Mutating a nanobody against the putative N-acetyltransferase YafP

The binder covers a patch of YafP, a protein from Rhodobacterales, where the edge of a beta strand lies beside a helix carrying acidic and hydrophobic side chains. All structures here are computed rather than measured, as is every verdict on whether a mutation strengthens, weakens or preserves binding.

Target sequence: MPWLPVVHSADEDLWFFSTIVIPAENVWVARDGSDVAGFVSANEGWLNHLYVDPGYWRRGIGSELLSEARADADELQLWTFQRNTDARRFYAAHGFDECELTDGQDNEERTPDVRMVWVRRR

Starting nanobody: QVQLQESGGGLVQAGESLRLSCAASGGTISSYILGWFRQAPGKEREFVASIRGRFDIVYAMDFVKGRFTISRDNSKNTLYLQMNSLKPEDTAVYYCAADSRQSYKYGAEFFDYWGQGTQVTVSS

The predicted pose of the binder on its target:
């Protein structure tokens, strides 16, 4: 089982934000002046993190960040918890399909997750 | 048509910082994807970092992560590159560039406006 980014928004620590160094990942950061509004990270067809500061919700930032992570990809996949209905709705609205549900026994949180996949249409 | 002019290059010691500026005229920088490229002697021009969108979505290559920060000031119509912890391998001519077509690509061929470049030299 590959190590996967299975927890978003559960960590509300907003303070790391001006320039994020995540080894071996492509990272896009949305900024509003000196404030970090959100970020997305991806590597080798996996979307590992997508975070938007709660103070910046409902402004389309998540959609803009996702567009960056997808720009050069033909396919992108992710894991999210089954209980995270907001994330599942967000990804479904952006063309991701739910492909694999698990009981979560193999992830660090031991929490049911779902793999979602987007494929660029020709 | 936007015209771009870099400044702020120079000779520095390894470990020091420089801030590059790129002044734009003839167009509003908020309308473009903006980027910095560099070209070392004998090498191809390579992408360094980009900024786009109304929330200044930024991306930087692995070799400069944590050291270089791209930013812009739309009121001054100016793009910046803050370069910290400089290394001799950062020695290059630095170019600012704009992509009016919003290609979401990072190769030099996707940017249609270019500055003339500013030399950065980092000595050990």
């Amino acid at each position: 089982m590959p190590w996967l980014p299975v927890v978003h928004s559960a960590d509300e620590d907003l303070w790391f934000f001006s320039t994020i160094v995540i080894p071996a990942e492509n990272v896009w950061v949305a900024r509003d002046g000196s404030d970090v509004a959100g970020f997305v990270s991806a590597n080798e067809g996996w979307l590992n993190h997508l975070y938007v500061d709660p103070g910046y919700w409902r402004r389309g930032i998540g959609s803009e960040l996702l567009s960056e992570a997808r720009a050069d990809a033909d396919e992108l996949q992710l894991w999210t918890f089954q209980r995270n209905t907001d994330a599942r709705r967000f990804y479904a609205a952006h063309g991701f399909d739910e492909c694999e549900l698990t009981d979560g026994q193999d992830n660090e949180e031991r929490t049911p997750d779902v793999r979602m996949v987007w494929v660029r249409r020709r | 048509q936007v015209q771009l002019q870099e400044s702020g290059g120079g000779l520095v010691q390894a470990g020091e910082s420089l801030r590059l500026s790129c002044a734009a005229s003839g167009g509003t920088i908020s309308s473009y994807i903006l980027g910095w490229f560099r070209q070392a002697p004998g090498k191809e021009r390579e992408f360094v970092a980009s900024i786009r969108g109304r929330f200044d979505i930024v991306y930087a290559m692995d070799f400069v992560k944590g050291r270089f920060t791209i930013s812009r000031d739309n009121s001054k119509n100016t793009l910046y590159l803050q370069m910290n912890s400089l290394k001799p391998e950062d020695t290059a001519v630095y170019y600012c560039a704009a992509d009016s077509r919003q290609s979401y690509k990072y190769g030099a061929e996707f940017f249609d406006y270019w500055g003339q470049g500013t030399q950065v030299t980092v000595s050990s």

Residues are numbered sequentially along each chain, not by an antibody scheme. The binder's CDR2 loop runs along the target strand from Asn26 to Arg31, while CDR3 sits near target Ala71 and Asp72. Each mutant is built from and compared with the working design, the best so far.

1. Binder Val58, in CDR2, makes a backbone hydrogen bond with target Val29. Is threonine in place of Val58 predicted to enhance binding? Result: Yes, and this becomes the working design. Threonine keeps the backbone bond and adds a hydrogen bond to target Arg31. It resembles valine in shape, so its hydroxyl probably supplies the gain without disturbing the strand pairing.

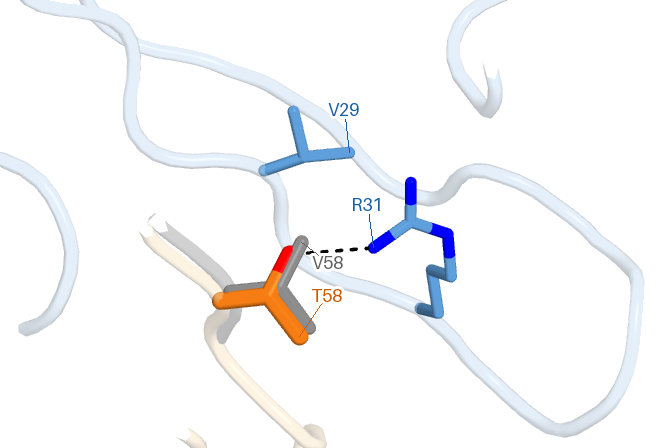
Threonine (orange) in place of binder Val58 (gray), with target Val29 and Arg31 (blue). Dashes in these pictures mark polar contacts in a single prediction; the discussion ignores those that don't recur across predictions.

2. Binder Tyr104, in CDR3, rests against target Glu68 and Ala71. How would glycine in place of Tyr104 change the interaction? Result: It is predicted to make little difference, so the working design stays. Glycine makes no lasting contact, which suggests that the ring contributes little.

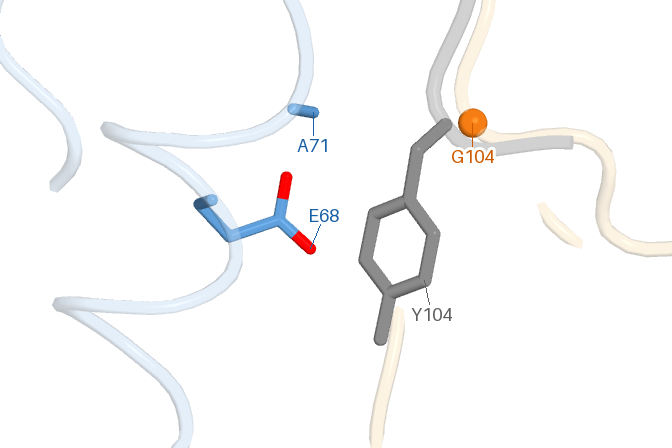
Glycine in place of binder Tyr104, with target Glu68 and Ala71.

3. In CDR3, binder Ser103 has no stable contact, Tyr104 leans on target Glu68 and Ala71, and Tyr106 hydrogen-bonds to target Trp28. Are threonine in place of Ser103, glycine in place of Tyr104 and lysine in place of Tyr106 likely to hurt? Result: No, they are predicted to help, and all are carried forward. Thr103 and Gly104 graze Ala71, Lys106 brushes Trp28 and Asp72, and binder Phe55 gains contact with target Arg31, Asp32 and Tyr56. Lysine may suit the acidic Asp72, but its share of the gain is not isolated.

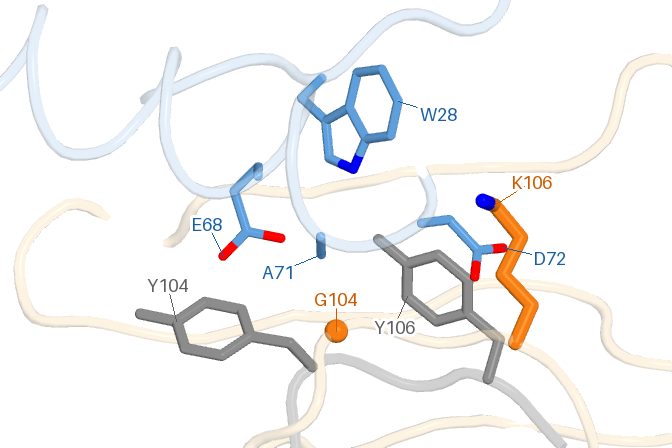
Glycine in place of binder Tyr104 and lysine in place of Tyr106, with target Trp28, Glu68, Ala71 and Asp72.

4. Binder Phe55 pairs its backbone with target Arg31 and lies against Arg31, Asp32, Tyr56, Arg59 and Ile61. Binder Ile57 nestles among target Trp28, Ala30, Glu64 and Leu65, while binder Tyr59 covers Asn26 and Trp28 and hydrogen-bonds to Asn26. Should we expect aspartate in place of Phe55, leucine in place of Ile57 and aspartate in place of Tyr59 to leave binding intact or change it? Result: The prediction changes greatly for the worse, and the mutant is dropped. It cannot be placed reliably on the target. Trading rings for negative charges near an acidic surface is a plausible cause, though no single mutation can be blamed.

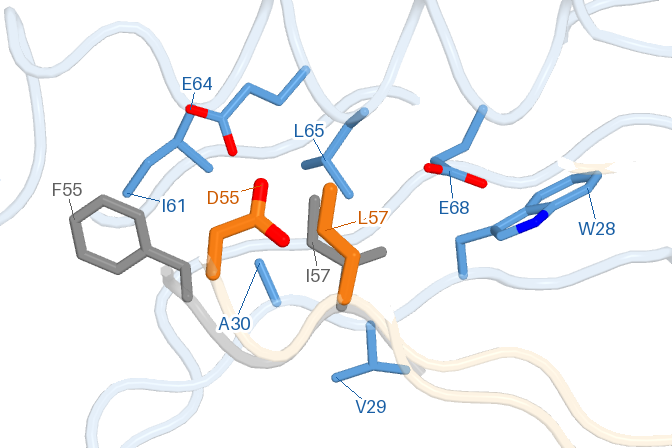
Aspartate in place of binder Phe55 and leucine in place of Ile57, laid onto the earlier pose, with target residues including Trp28, Ile61 and Leu65.

5. Binder Ile57 and Tyr59 both touch target Trp28, and Thr58 between them bonds to Val29 and Arg31. How is the favourability of binding affected by leucine in place of Ile57, isoleucine in place of Thr58 and phenylalanine in place of Tyr59? Result: It falls sharply in the prediction, so none is kept. No dependable binding position emerges. These modest-looking swaps remove hydroxyls and shift the branching at 57. Leu57 is shared with the previous mutant, making it a suspect, though an unproven one.

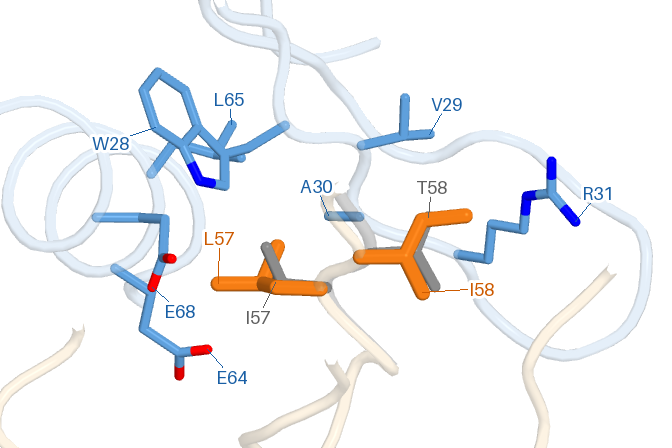
Leucine in place of binder Ile57 and isoleucine in place of Thr58, with target residues including Trp28, Val29, Arg31 and Leu65.

6. Binder Thr28, in CDR1, has no regular contact with the target. How does alanine in place of Thr28 stack up against the working design? Result: Predicted binding is roughly level, and threonine stays. Alanine makes no contact either, as expected away from the interface.

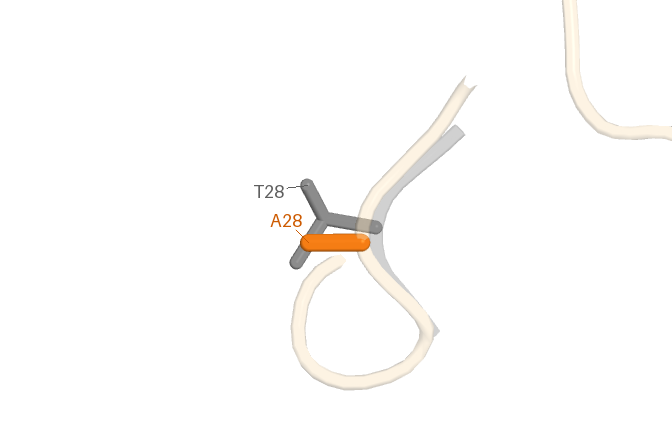
Alanine in place of binder Thr28, with no target residue near enough to draw.

7. Binder Ile57 sits between target strand residues Trp28 and Ala30 and helix residues Glu64 and Leu65. Does lysine in place of Ile57 enhance binding? Result: No, predicted binding drops steeply, and isoleucine stays. The mutant finds no convincing fit. Despite the nearby glutamate, this largely hydrophobic hollow probably accommodates a long, charged side chain poorly.

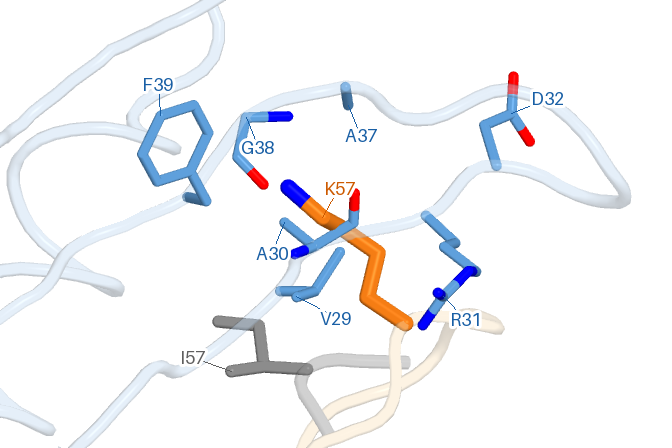
Lysine in place of binder Ile57, laid onto the earlier pose, with target residues including Val29, Ala30, Arg31 and Phe39.

8. Binder Ile33, in CDR1, makes no sustained target contact. How would glycine in place of Ile33 change the interaction? Result: It is predicted to strengthen it, and glycine joins the working design. Gly33 makes no contact itself. Binder Phe55 gains target Glu64 but loses side-chain contact with Arg31 and Asp32, binder Lys105 gains Ala71, and binder Arg52 rests less against Glu68. The loops may settle differently, but these contacts do not clearly explain the gain.

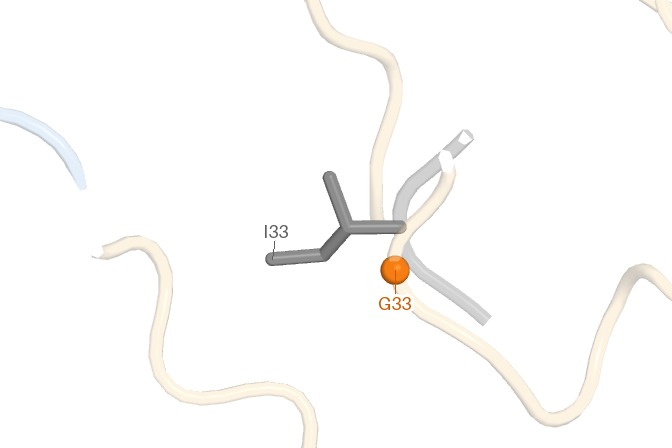
Glycine in place of binder Ile33, with no target residue near enough to draw.

9. Binder Tyr59 lies over target Asn26 and Trp28, hydrogen-bonding to Asn26. Is leucine in place of Tyr59 likely to hurt? Result: No, predicted binding stays about the same, and tyrosine is retained. Leucine covers the same residues without the hydrogen bond, while binder Asp62 gains one to the backbone of target Ala24. Nonpolar cover may be what matters most here, or the new bond may compensate.

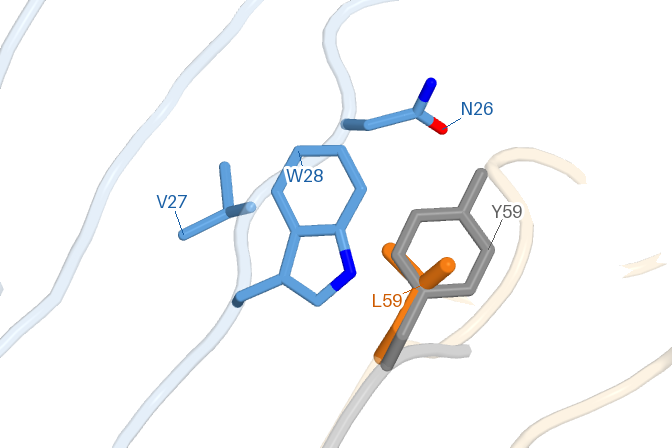
Leucine in place of binder Tyr59, with target Asn26, Val27 and Trp28.

10. Binder Arg52, in CDR2, forms a salt bridge with target Glu68, and Tyr59 covers Asn26 and Trp28. Should we expect glycine in place of Arg52, with leucine in place of Tyr59, to leave binding intact or change it? Result: They are predicted to make it far worse, and are discarded. Gly52 loses Glu68, Leu59 keeps its neighbours, and the contacts of binder Phe55 shift. Since Leu59 alone is tolerated, glycine is the likely cause, through the lost contact or a floppier loop.

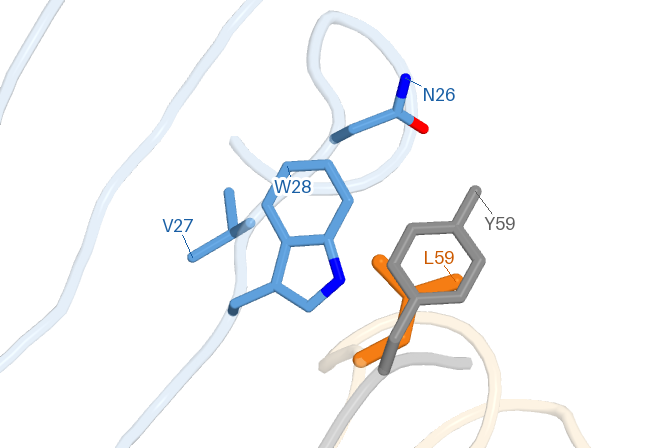
Leucine in place of binder Tyr59 in this mutant, with target Asn26, Val27 and Trp28.

11. Binder Arg52 pairs with target Glu68, and binder Lys105 touches target Ala71 and Asp72. How is the favourability of binding affected by glutamine in place of Arg52 and arginine in place of Lys105? Result: It goes up in the prediction, and both enter the working design. Gln52 rests against Glu68 and hydrogen-bonds to it, so a positive charge seems unnecessary there. Arg105 adds a salt bridge with Asp72 and a hydrogen bond to the Ala71 backbone, a task its broad guanidinium group suits. Binder Phe55 also regains Arg31 and Asp32. The credit cannot be divided between the mutations.

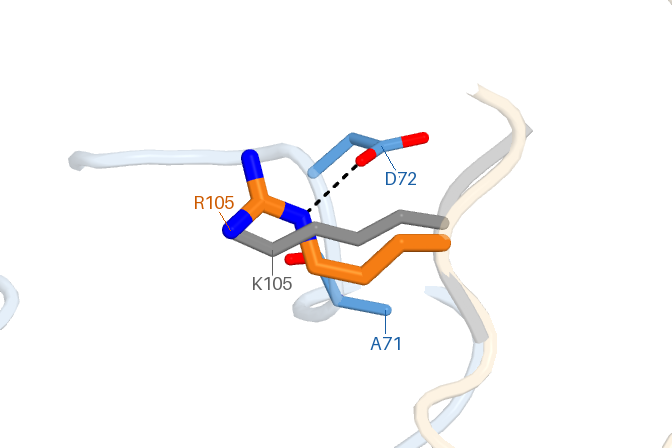
Arginine in place of binder Lys105, with target Ala71 and Asp72.

12. Binder Asp56 skims target Val29, Ala30 and Arg31, Tyr59 covers Asn26 and Trp28, and Thr103 grazes Ala71. How does a mutant with glutamate in place of Asp56, leucine in place of Tyr59 and arginine in place of Thr103 stack up? Result: It falls behind in predicted binding and is set aside. The longer side chains at 56 and 103 still make only glancing contact, and Leu59 lacks the Asn26 hydrogen bond. That loss was tolerated earlier, so the contacts leave the decline unexplained.

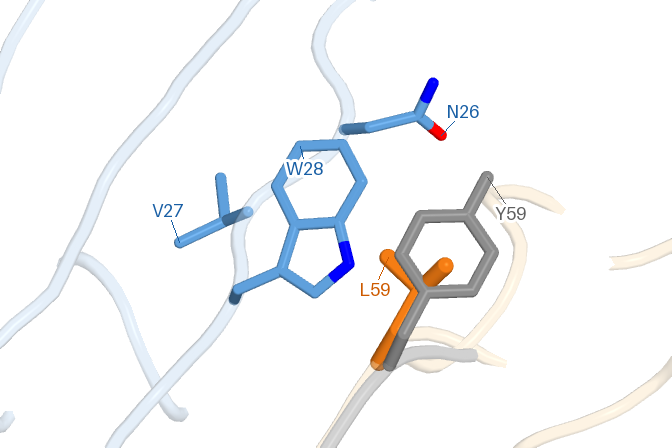
Leucine in place of binder Tyr59 in this mutant, with target Asn26, Val27 and Trp28.

13. Binder Tyr59 again lies across target Asn26 and Trp28. Does arginine in place of Tyr59 enhance binding? Result: No, it reduces predicted binding, and tyrosine stays. Arginine keeps Trp28 but leaves Asn26 and forms a salt bridge with target Asp72, while binder Lys106 loses its own bridge to that residue. The new charge appears to compete for a partner already taken, giving up cover that both tyrosine and leucine provide.

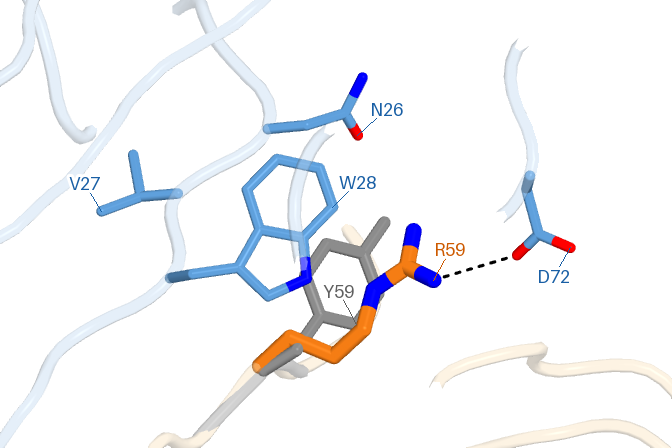
Arginine in place of binder Tyr59, with target Asn26, Val27, Trp28 and Asp72.

14. Binder Ile57 is surrounded by target Trp28, Ala30, Glu64, Leu65 and Glu68. How would serine in place of Ile57 change the interaction? Result: It is predicted to weaken it severely, and is not kept. The mutant's position on the target becomes uncertain. Serine is probably too small and polar to fill the hollow.

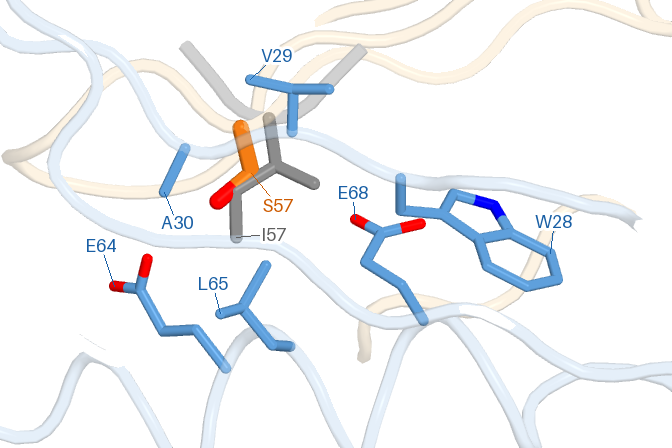
Serine in place of binder Ile57, with target residues including Trp28, Ala30, Glu64 and Leu65.

15. Binder Thr58 bonds to the backbone of target Val29 and to Arg31. Is tryptophan in place of Thr58 likely to hurt? Result: Yes, predicted binding suffers, so threonine remains. Tryptophan keeps the backbone bond and leans on Val29 and Arg31, but the Arg31 hydrogen bond disappears, as does the contact of binder Lys65 with target Val21. Bulk seems a poor substitute for a well-placed hydroxyl.

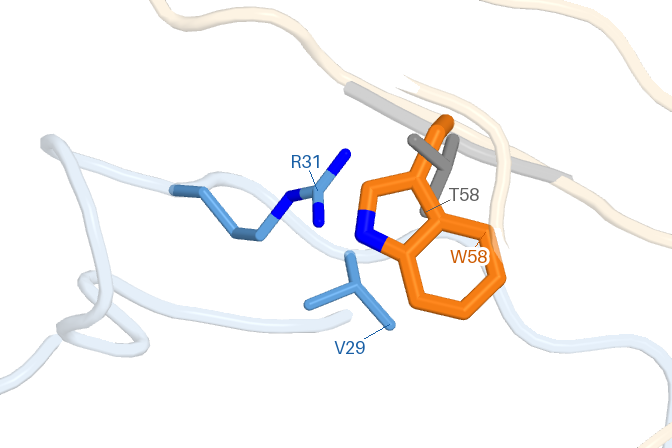
Tryptophan in place of binder Thr58, with target Val29 and Arg31.

16. Binder Arg54 hydrogen-bonds to the backbone of target Arg59 and forms a salt bridge with Glu64. Binder Phe55 pairs with the Arg31 backbone and touches Arg31, Asp32, Tyr56 and Ile61. Should we expect glycine in place of Arg54 and leucine in place of Phe55 to leave binding intact or change it? Result: The predicted change is much for the worse, and neither is kept. Both positions lose hold and the binder shifts, with Ile57 leaving its hollow for target Arg31 and Asp32. The original pair probably keeps CDR2 aligned on the strand, though their roles are not separated.

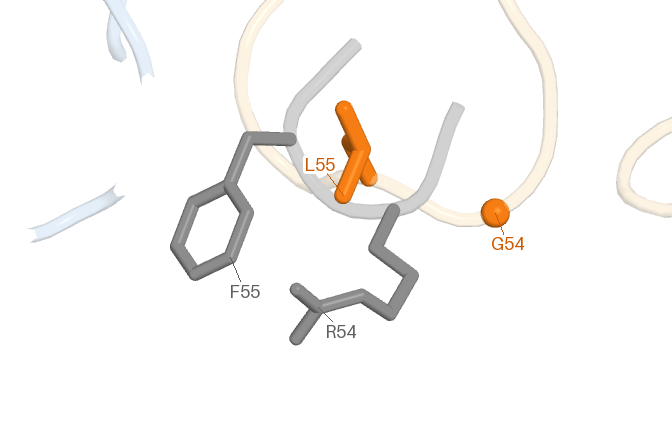
Glycine in place of binder Arg54 and leucine in place of Phe55, with the old binder laid onto the new pose and no target residue near enough to draw.

The best design overall is mutant 11, with a confidently modelled interface and far better predicted binding than the start. It carries the new residues Gly33, Gln52, Thr58, Thr103, Gly104, Arg105 and Lys106.

Final nanobody: QVQLQESGGGLVQAGESLRLSCAASGGTISSYGLGWFRQAPGKEREFVASIQGRFDITYAMDFVKGRFTISRDNSKNTLYLQMNSLKPEDTAVYYCAADSRQTGRKGAEFFDYWGQGTQVTVSS

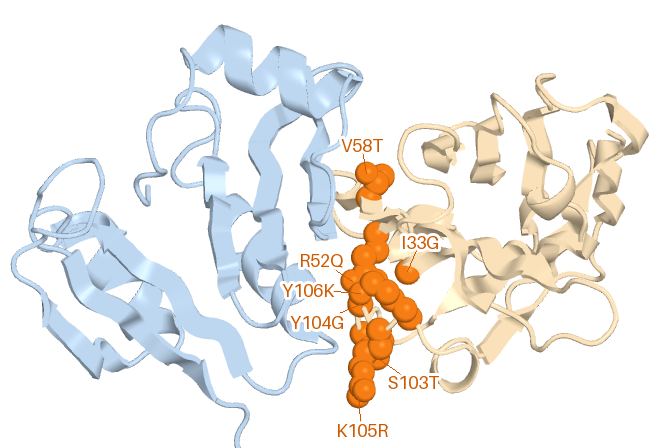
The whole final complex, with the target pale blue, the binder pale orange and side chains that differ from the start as orange spheres.

The predictions favor a binder whose CDR2 pairs with the target backbone at Val29 and Arg31 and sets isoleucine at 57 into the hollow by Trp28, Ala30 and Leu65. Around it, they favor arginine at 54 for Glu64, an aromatic ring at 55 against Tyr56 and Ile61, and a small hydroxyl-bearing residue at 58 for Arg31. Position 52 appears to need a polar side chain that reaches Glu68, and 59 takes tyrosine or leucine over Asn26 and Trp28. In CDR3, the best model has basic residues at 105 and 106 facing Asp72, and glycine at 33 in CDR1 is favored for unclear reasons. The models argue against charged or small polar residues at 57, tryptophan at 58, arginine at 59, glycine at 52, and replacing Arg54 and Phe55 together with smaller residues.